# Mutating an antibody against nucleoside 2-deoxyribosyltransferase

The target is nucleoside 2-deoxyribosyltransferase from a Nitrososphaerota archaeon.

Target sequence: MKKAYLSVPMIANRSLDRARLLAEVIEEAGYKLASPWVVGPIENPDPRVLNVFLRDRKGAESSDVLVADVSAPSTGVGMEIMAAYLAKKRVVLVAKKGSVVSRMLQHMDGRELIEFEDEESMARQLLTTLRRNAPK

Starting antibody Fv, numbered sequentially along each chain: VH: QVQLVQSGAEVKKPGASVKVSCKASGYTFTEYNMNWVRQAPGQGLEWMGDIFPLIGATQYDKKFQGRVTMTRDTSISTAYMELSRLRSDDTAVYYCARIPPPFEIYNQIDVWGQGTTVTVSS VL: DIQMTQSPSFLSASVGDRVTITCRASQGIENYLAWYQQKPEKAPKRLIYAASNLQSGVPSRFSGSGSGTEFTLTISSLQPEDFATYYCQQFYDKPLTFGQGTKLEIK

All structures and binding changes here are computed predictions, not measurements.

## Mutant 1

Heavy N33→R replaces a hydrogen bond partner of target E28, and heavy F103→N replaces a ring nestled among target R20, A23, E24, E27, L33 and V39. The mutant is predicted to bind far worse than the start. It has no reliable pose, so losing the ring's packing is only a plausible cause.

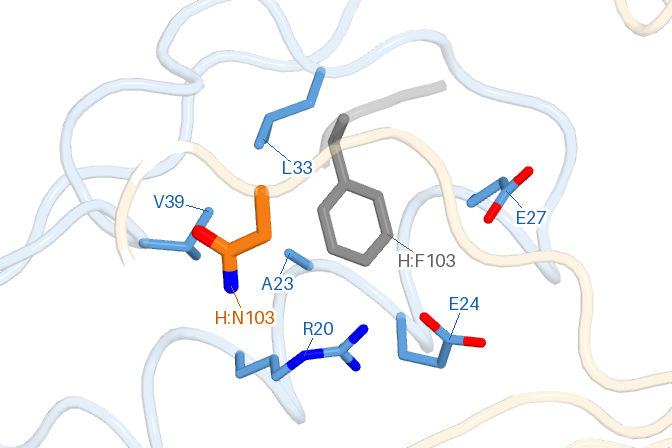
Heavy F103→N, overlaid on the earlier pose near target R20, E24, E27 and L33, with the old side chain gray, the new one orange and target residues blue. The close-ups each come from a single predicted structure, whose polar contacts are dashed; only those that persist from model to model count as bonds in the text.

## Mutant 2

Heavy Y106 lies against target G40 and P41, while light D93 touches target M1. Combining heavy Y106→M with light D93→L is computed to be strongly unfavorable. The binding geometry is uncertain, though flexible methionine may cover the glycine and proline less well than a flat ring.

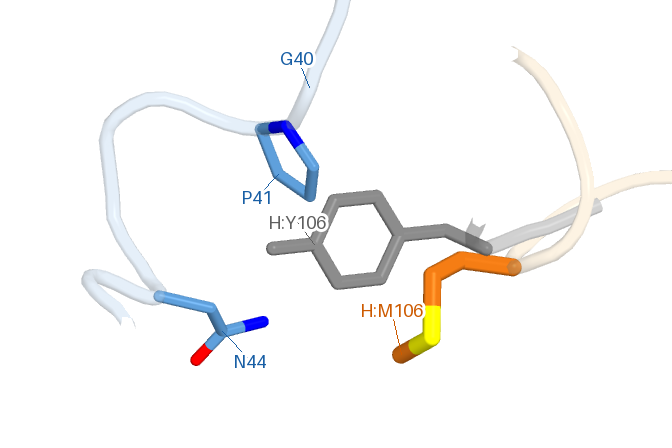
Heavy Y106→M beside target G40, P41 and N44.

## Mutant 3

Heavy E104→Q neutralizes a salt bridge partner of target R20. Light Y92→I changes a residue that rests on target M1 and makes a backbone hydrogen bond to target K32. Predicted binding is far worse than the start's, with no dependable pose. The missing charge, the missing ring or both could be responsible.

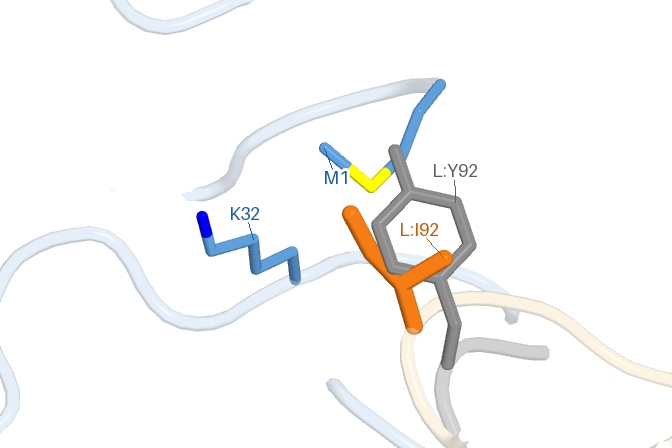
Light Y92→I with target M1 and K32.

## Mutant 4

Heavy L54→G removes a side chain touching target L21 and E120, while light Y92→N puts a small amide beside target M1 and K32. The pair is computed to be highly unfavorable. The complex cannot be placed reliably, but both mutations give up packing surface, which may be the cost.

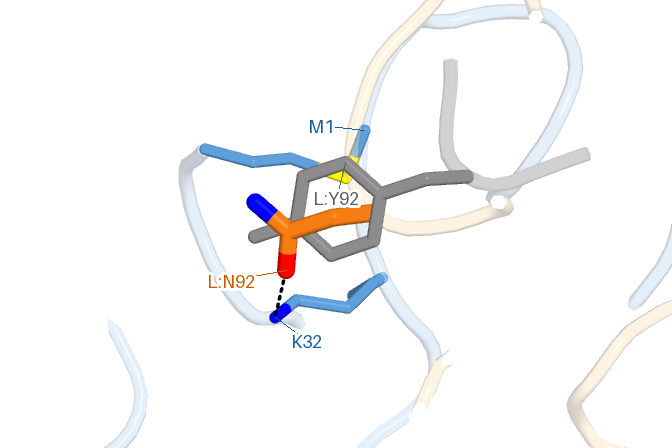
Light Y92→N next to target M1 and K32.

## Mutant 5

Heavy P101→R changes a CDR-H3 proline that only grazes target R20 and E24. This mutant is predicted to bind better and becomes the best design so far.

The arginine lies against target E24 and forms salt bridges with both E24 and E28. These glutamates sit about a helical turn apart, so one long, positive side chain can reach both. That pairing probably outweighs the packing lost elsewhere, such as heavy I55's against target E120.

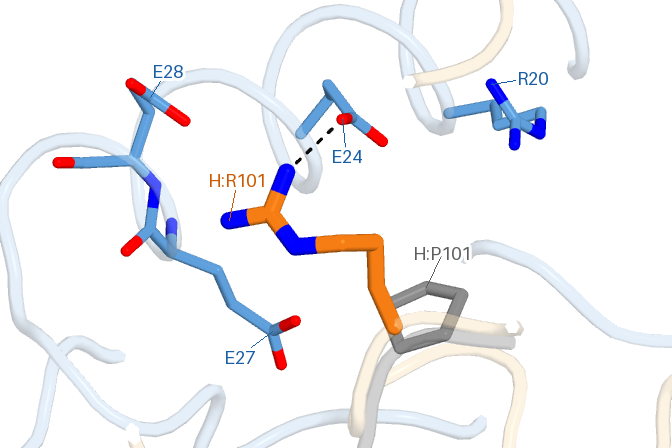
Heavy P101→R among target R20, E24, E27 and E28.

## Mutant 6

With heavy R101 in place, heavy N33 only brushes target E24 and E28. Heavy N33→D is computed to be unfavorable relative to the best design so far. Aspartate is similar in size but sets a negative charge near both glutamates, making repulsion the likely reason.

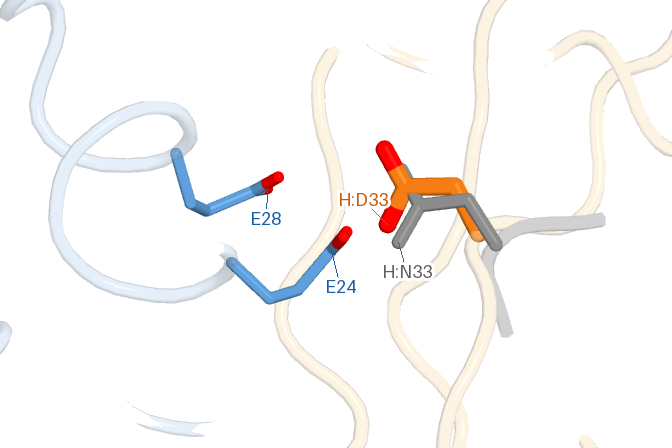
Heavy N33→D near target E24 and E28.

## Mutant 7

Heavy L54→E alters the contact with target L21 and E120, and light Y92→L the contact with target M1 and K32. The antibody is predicted to bind much worse, and its placement is unclear. A glutamate beside target E120 may be repelled, although light Y92's ring is lost too.

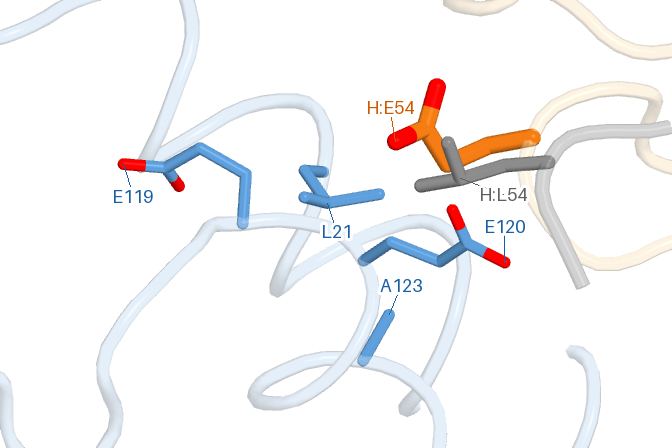
Heavy L54→E with target L21, E119, E120 and A123.

## Mutant 8

Heavy A57→V enlarges a CDR-H2 residue that just reaches target E28 and L127. Heavy N107→D changes a CDR-H3 residue with no lasting target contact. Together they are computed to be favorable, and both carry forward.

Valine now packs against target E28 and L127, and heavy I55 regains target E120, while heavy D107 still makes no steady contact. Filling a small gap is a reasonable explanation, but neither mutation is tested alone.

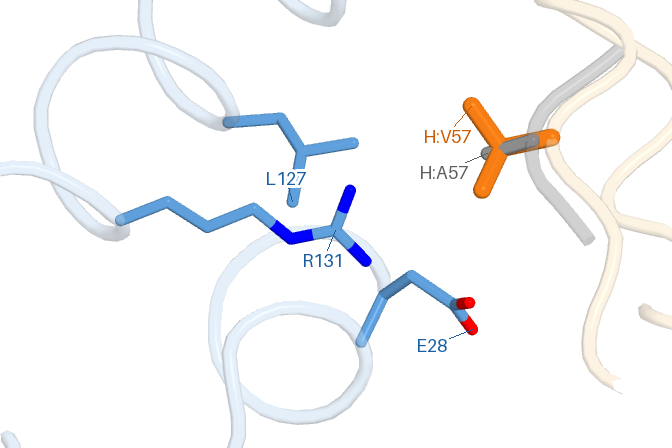
Heavy A57→V beside target E28, L127 and R131.

## Mutant 9

Heavy Y32→R replaces a tyrosine that packs against target R20 and hydrogen bonds to it. Predicted binding is essentially unchanged, so the tyrosine stays. The new arginine sits near the like charge of target R20, a cost perhaps offset as heavy N33 gains a hydrogen bond to target E28 and heavy Y106 reaches target V39.

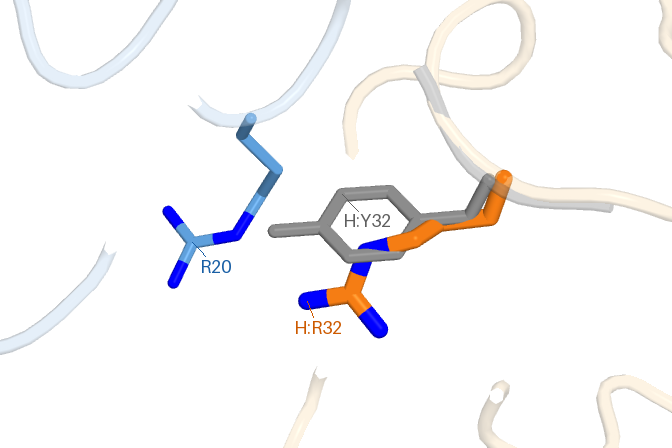
Heavy Y32→R next to target R20.

## Mutant 10

Heavy F52→W enlarges the ring touching target L21, E24 and V25. Heavy I55→E adds charge to a residue that packs on target E120, A123 and R124, with a backbone hydrogen bond to the last. The combination is computed to be very unfavorable and yields no trustworthy pose. Tryptophan may crowd the helix, and glutamate may suit a packed site poorly.

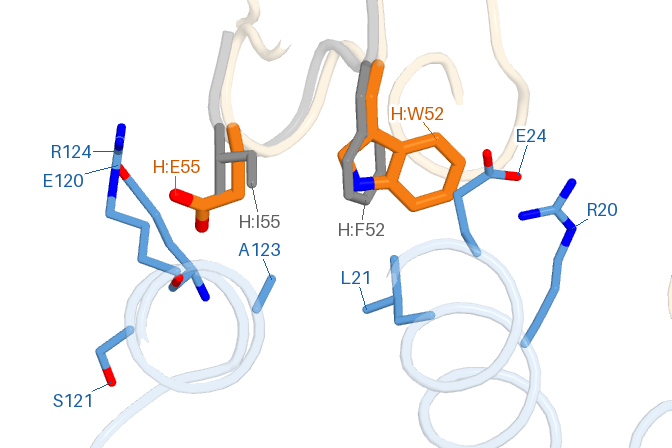
Heavy I55→E and F52→W, overlaid on the earlier pose near target L21, E24, E120 and R124.

## Mutant 11

Heavy F52→W, facing target L21, E24 and V25, now comes with heavy R101→S, at the residue bridging target E24 and E28. This mutant is predicted to bind far worse, with no settled pose. Serine cannot form those salt bridges, which may explain the drop, so tryptophan's own effect remains unknown.

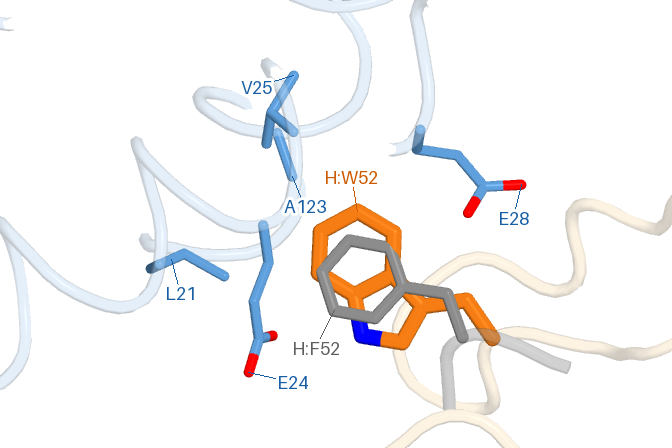
Heavy F52→W among target L21, E24, V25 and E28.

## Mutant 12

Heavy F103→I changes only the residue packed among target R20, A23, E24, E27 and L33. It is computed to be strongly unfavorable.

Isoleucine scarcely reaches target L33. Despite new hydrogen bonds elsewhere, heavy E31 and Y32 lose contacts with target R20, and heavy R101 loses its salt bridge to target E28. Hydrophobicity alone seems insufficient: the ring's shape and reach probably help seat the neighboring loops.

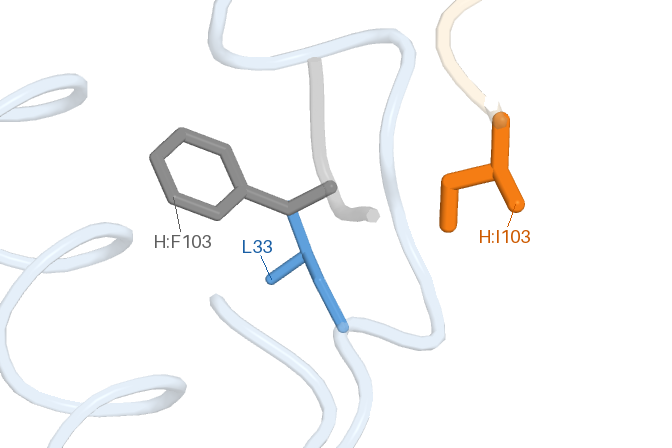
Heavy F103→I near target L33, with the old antibody overlaid on the new pose.

## Mutant 13

Heavy P102→G replaces a proline touching target E27 and K32, while heavy F103→H changes the ring lying between the target's R20–E27 stretch and L33. Binding is predicted to be far worse.

Glycine hardly meets target E27. Histidine hydrogen bonds to target E24 and E27 but no longer packs on R20 or L33, and heavy E104 loses its salt bridge. A looser loop and a smaller, polar ring may both contribute.

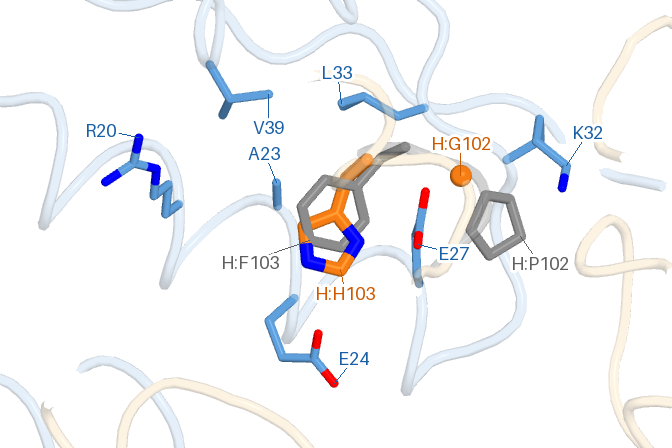
Heavy F103→H and P102→G with target R20, E24, E27, K32 and L33.

## Mutant 14

Heavy E31→G removes a side chain that touches target D17 and L21 and lies near the negative charges of target D17 and E119. Heavy I109→T changes a residue without steady target contact. The pair is predicted to bind better, and both mutations join the best design so far.

Glycine keeps the backbone hydrogen bond to target R20, and threonine gains no lasting contact. Relief of repulsion is the likely benefit, though an indirect effect of heavy T109 is possible.

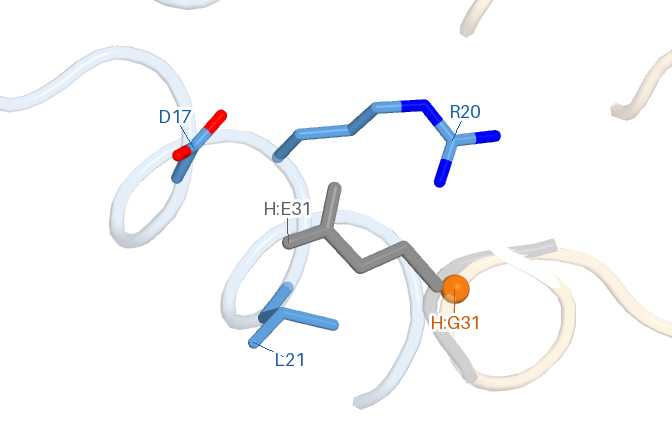
Heavy E31→G beside target D17, R20 and L21.

## Mutant 15

Heavy G31→R adds a side chain where the only contact is a backbone hydrogen bond to target R20. Heavy V57→F enlarges the residue resting on target L127. The computed effect is about neutral, and neither is kept.

Arginine forms salt bridges with target D17 and E119, phenylalanine touches target E28, L127 and R131, and heavy I55 loses target E120. These contacts do not readily explain the lack of gain.

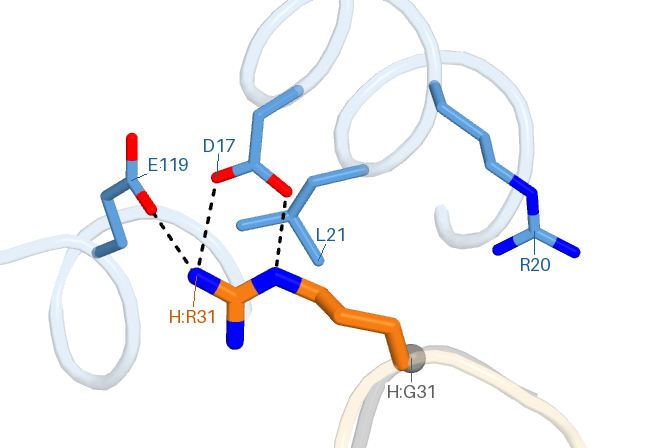
Heavy G31→R with target D17, R20, L21 and E119.

## Mutant 16

Heavy F103→L replaces the ring spanning the target's R20–E27 stretch, L33 and V39. Light Y32→K replaces a tyrosine lying against target K32. The result is computed to be highly unfavorable.

Leucine packs on target P36 instead, heavy G31 and Y32 lose contacts with target R20, and the new lysine faces the like charge of target K32. Displaced packing and repulsion could each play a part.

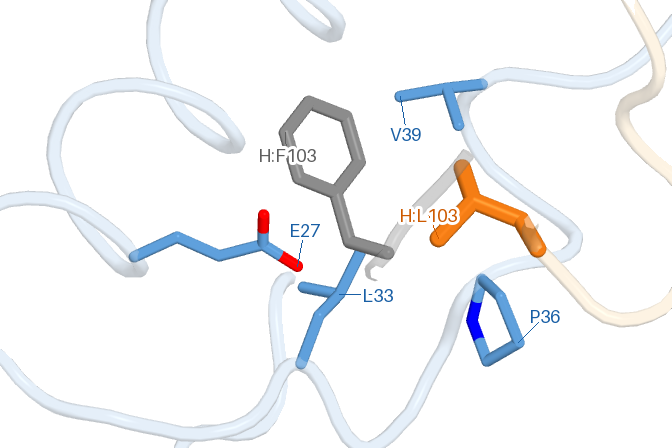
Heavy F103→L near target E27, L33, P36 and V39, with the old antibody overlaid on the new pose.

## Mutant 17

Heavy F103→H alters that same broadly packed ring, and heavy E104→W replaces a glutamate paired with target R20 but close to target E24. The mutant is predicted to bind much worse.

Histidine holds only target E27, while tryptophan takes over target A23, E24, L33 and V39. The loop appears to shift, and losing the salt bridge and other contacts with target R20 may add to the cost.

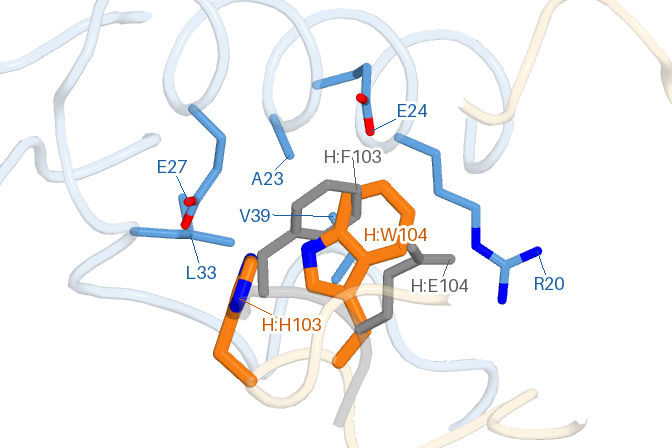
Heavy F103→H and E104→W among target R20, A23, E24, E27, L33 and V39.

## What this target wants from a binder

The best design overall is mutant 14, carrying heavy E31→G, A57→V, P101→R, N107→D and I109→T. It is predicted to bind far better than the start, with a confidently modelled interface.

Final sequence: VH: QVQLVQSGAEVKKPGASVKVSCKASGYTFTGYNMNWVRQAPGQGLEWMGDIFPLIGVTQYDKKFQGRVTMTRDTSISTAYMELSRLRSDDTAVYYCARIPRPFEIYDQTDVWGQGTTVTVSS VL: DIQMTQSPSFLSASVGDRVTITCRASQGIENYLAWYQQKPEKAPKRLIYAASNLQSGVPSRFSGSGSGTEFTLTISSLQPEDFATYYCQQFYDKPLTFGQGTKLEIK

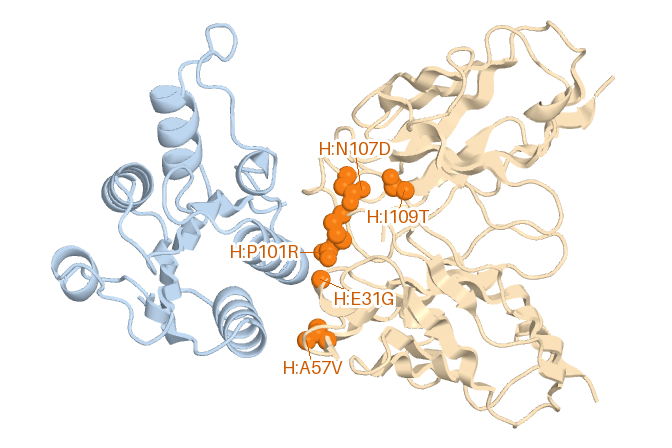
The final complex, with the target pale blue, the antibody pale orange and side chains that differ from the start as orange spheres.

The predictions favor an interface centered on the target helix running through R20 to E28. Heavy 103 calls for phenylalanine: every mutant replacing it fares far worse, including isoleucine alone. Heavy 101 favors arginine, which pairs with target E24 and E28 and is the only gain traced to a single mutation.

Around that center, the predictions favor keeping hydrophobic heavy F52, L54 and I55 against the target's helices, heavy E104 opposite target R20, and the rings of heavy Y106 and light Y92. Valine suits heavy 57 beside target L127, and heavy 31 appears better without an acid. All of these preferences rest on paired mutations, so they are less certain.

The predictions argue against negative charge at heavy 33, facing target E24 and E28, and against trading well-seated packing residues for smaller or polar ones. Extra salt bridges or hydrogen bonds do not guarantee better predicted binding, so the favored approach is to match the helix's charge while preserving the packing around heavy F103.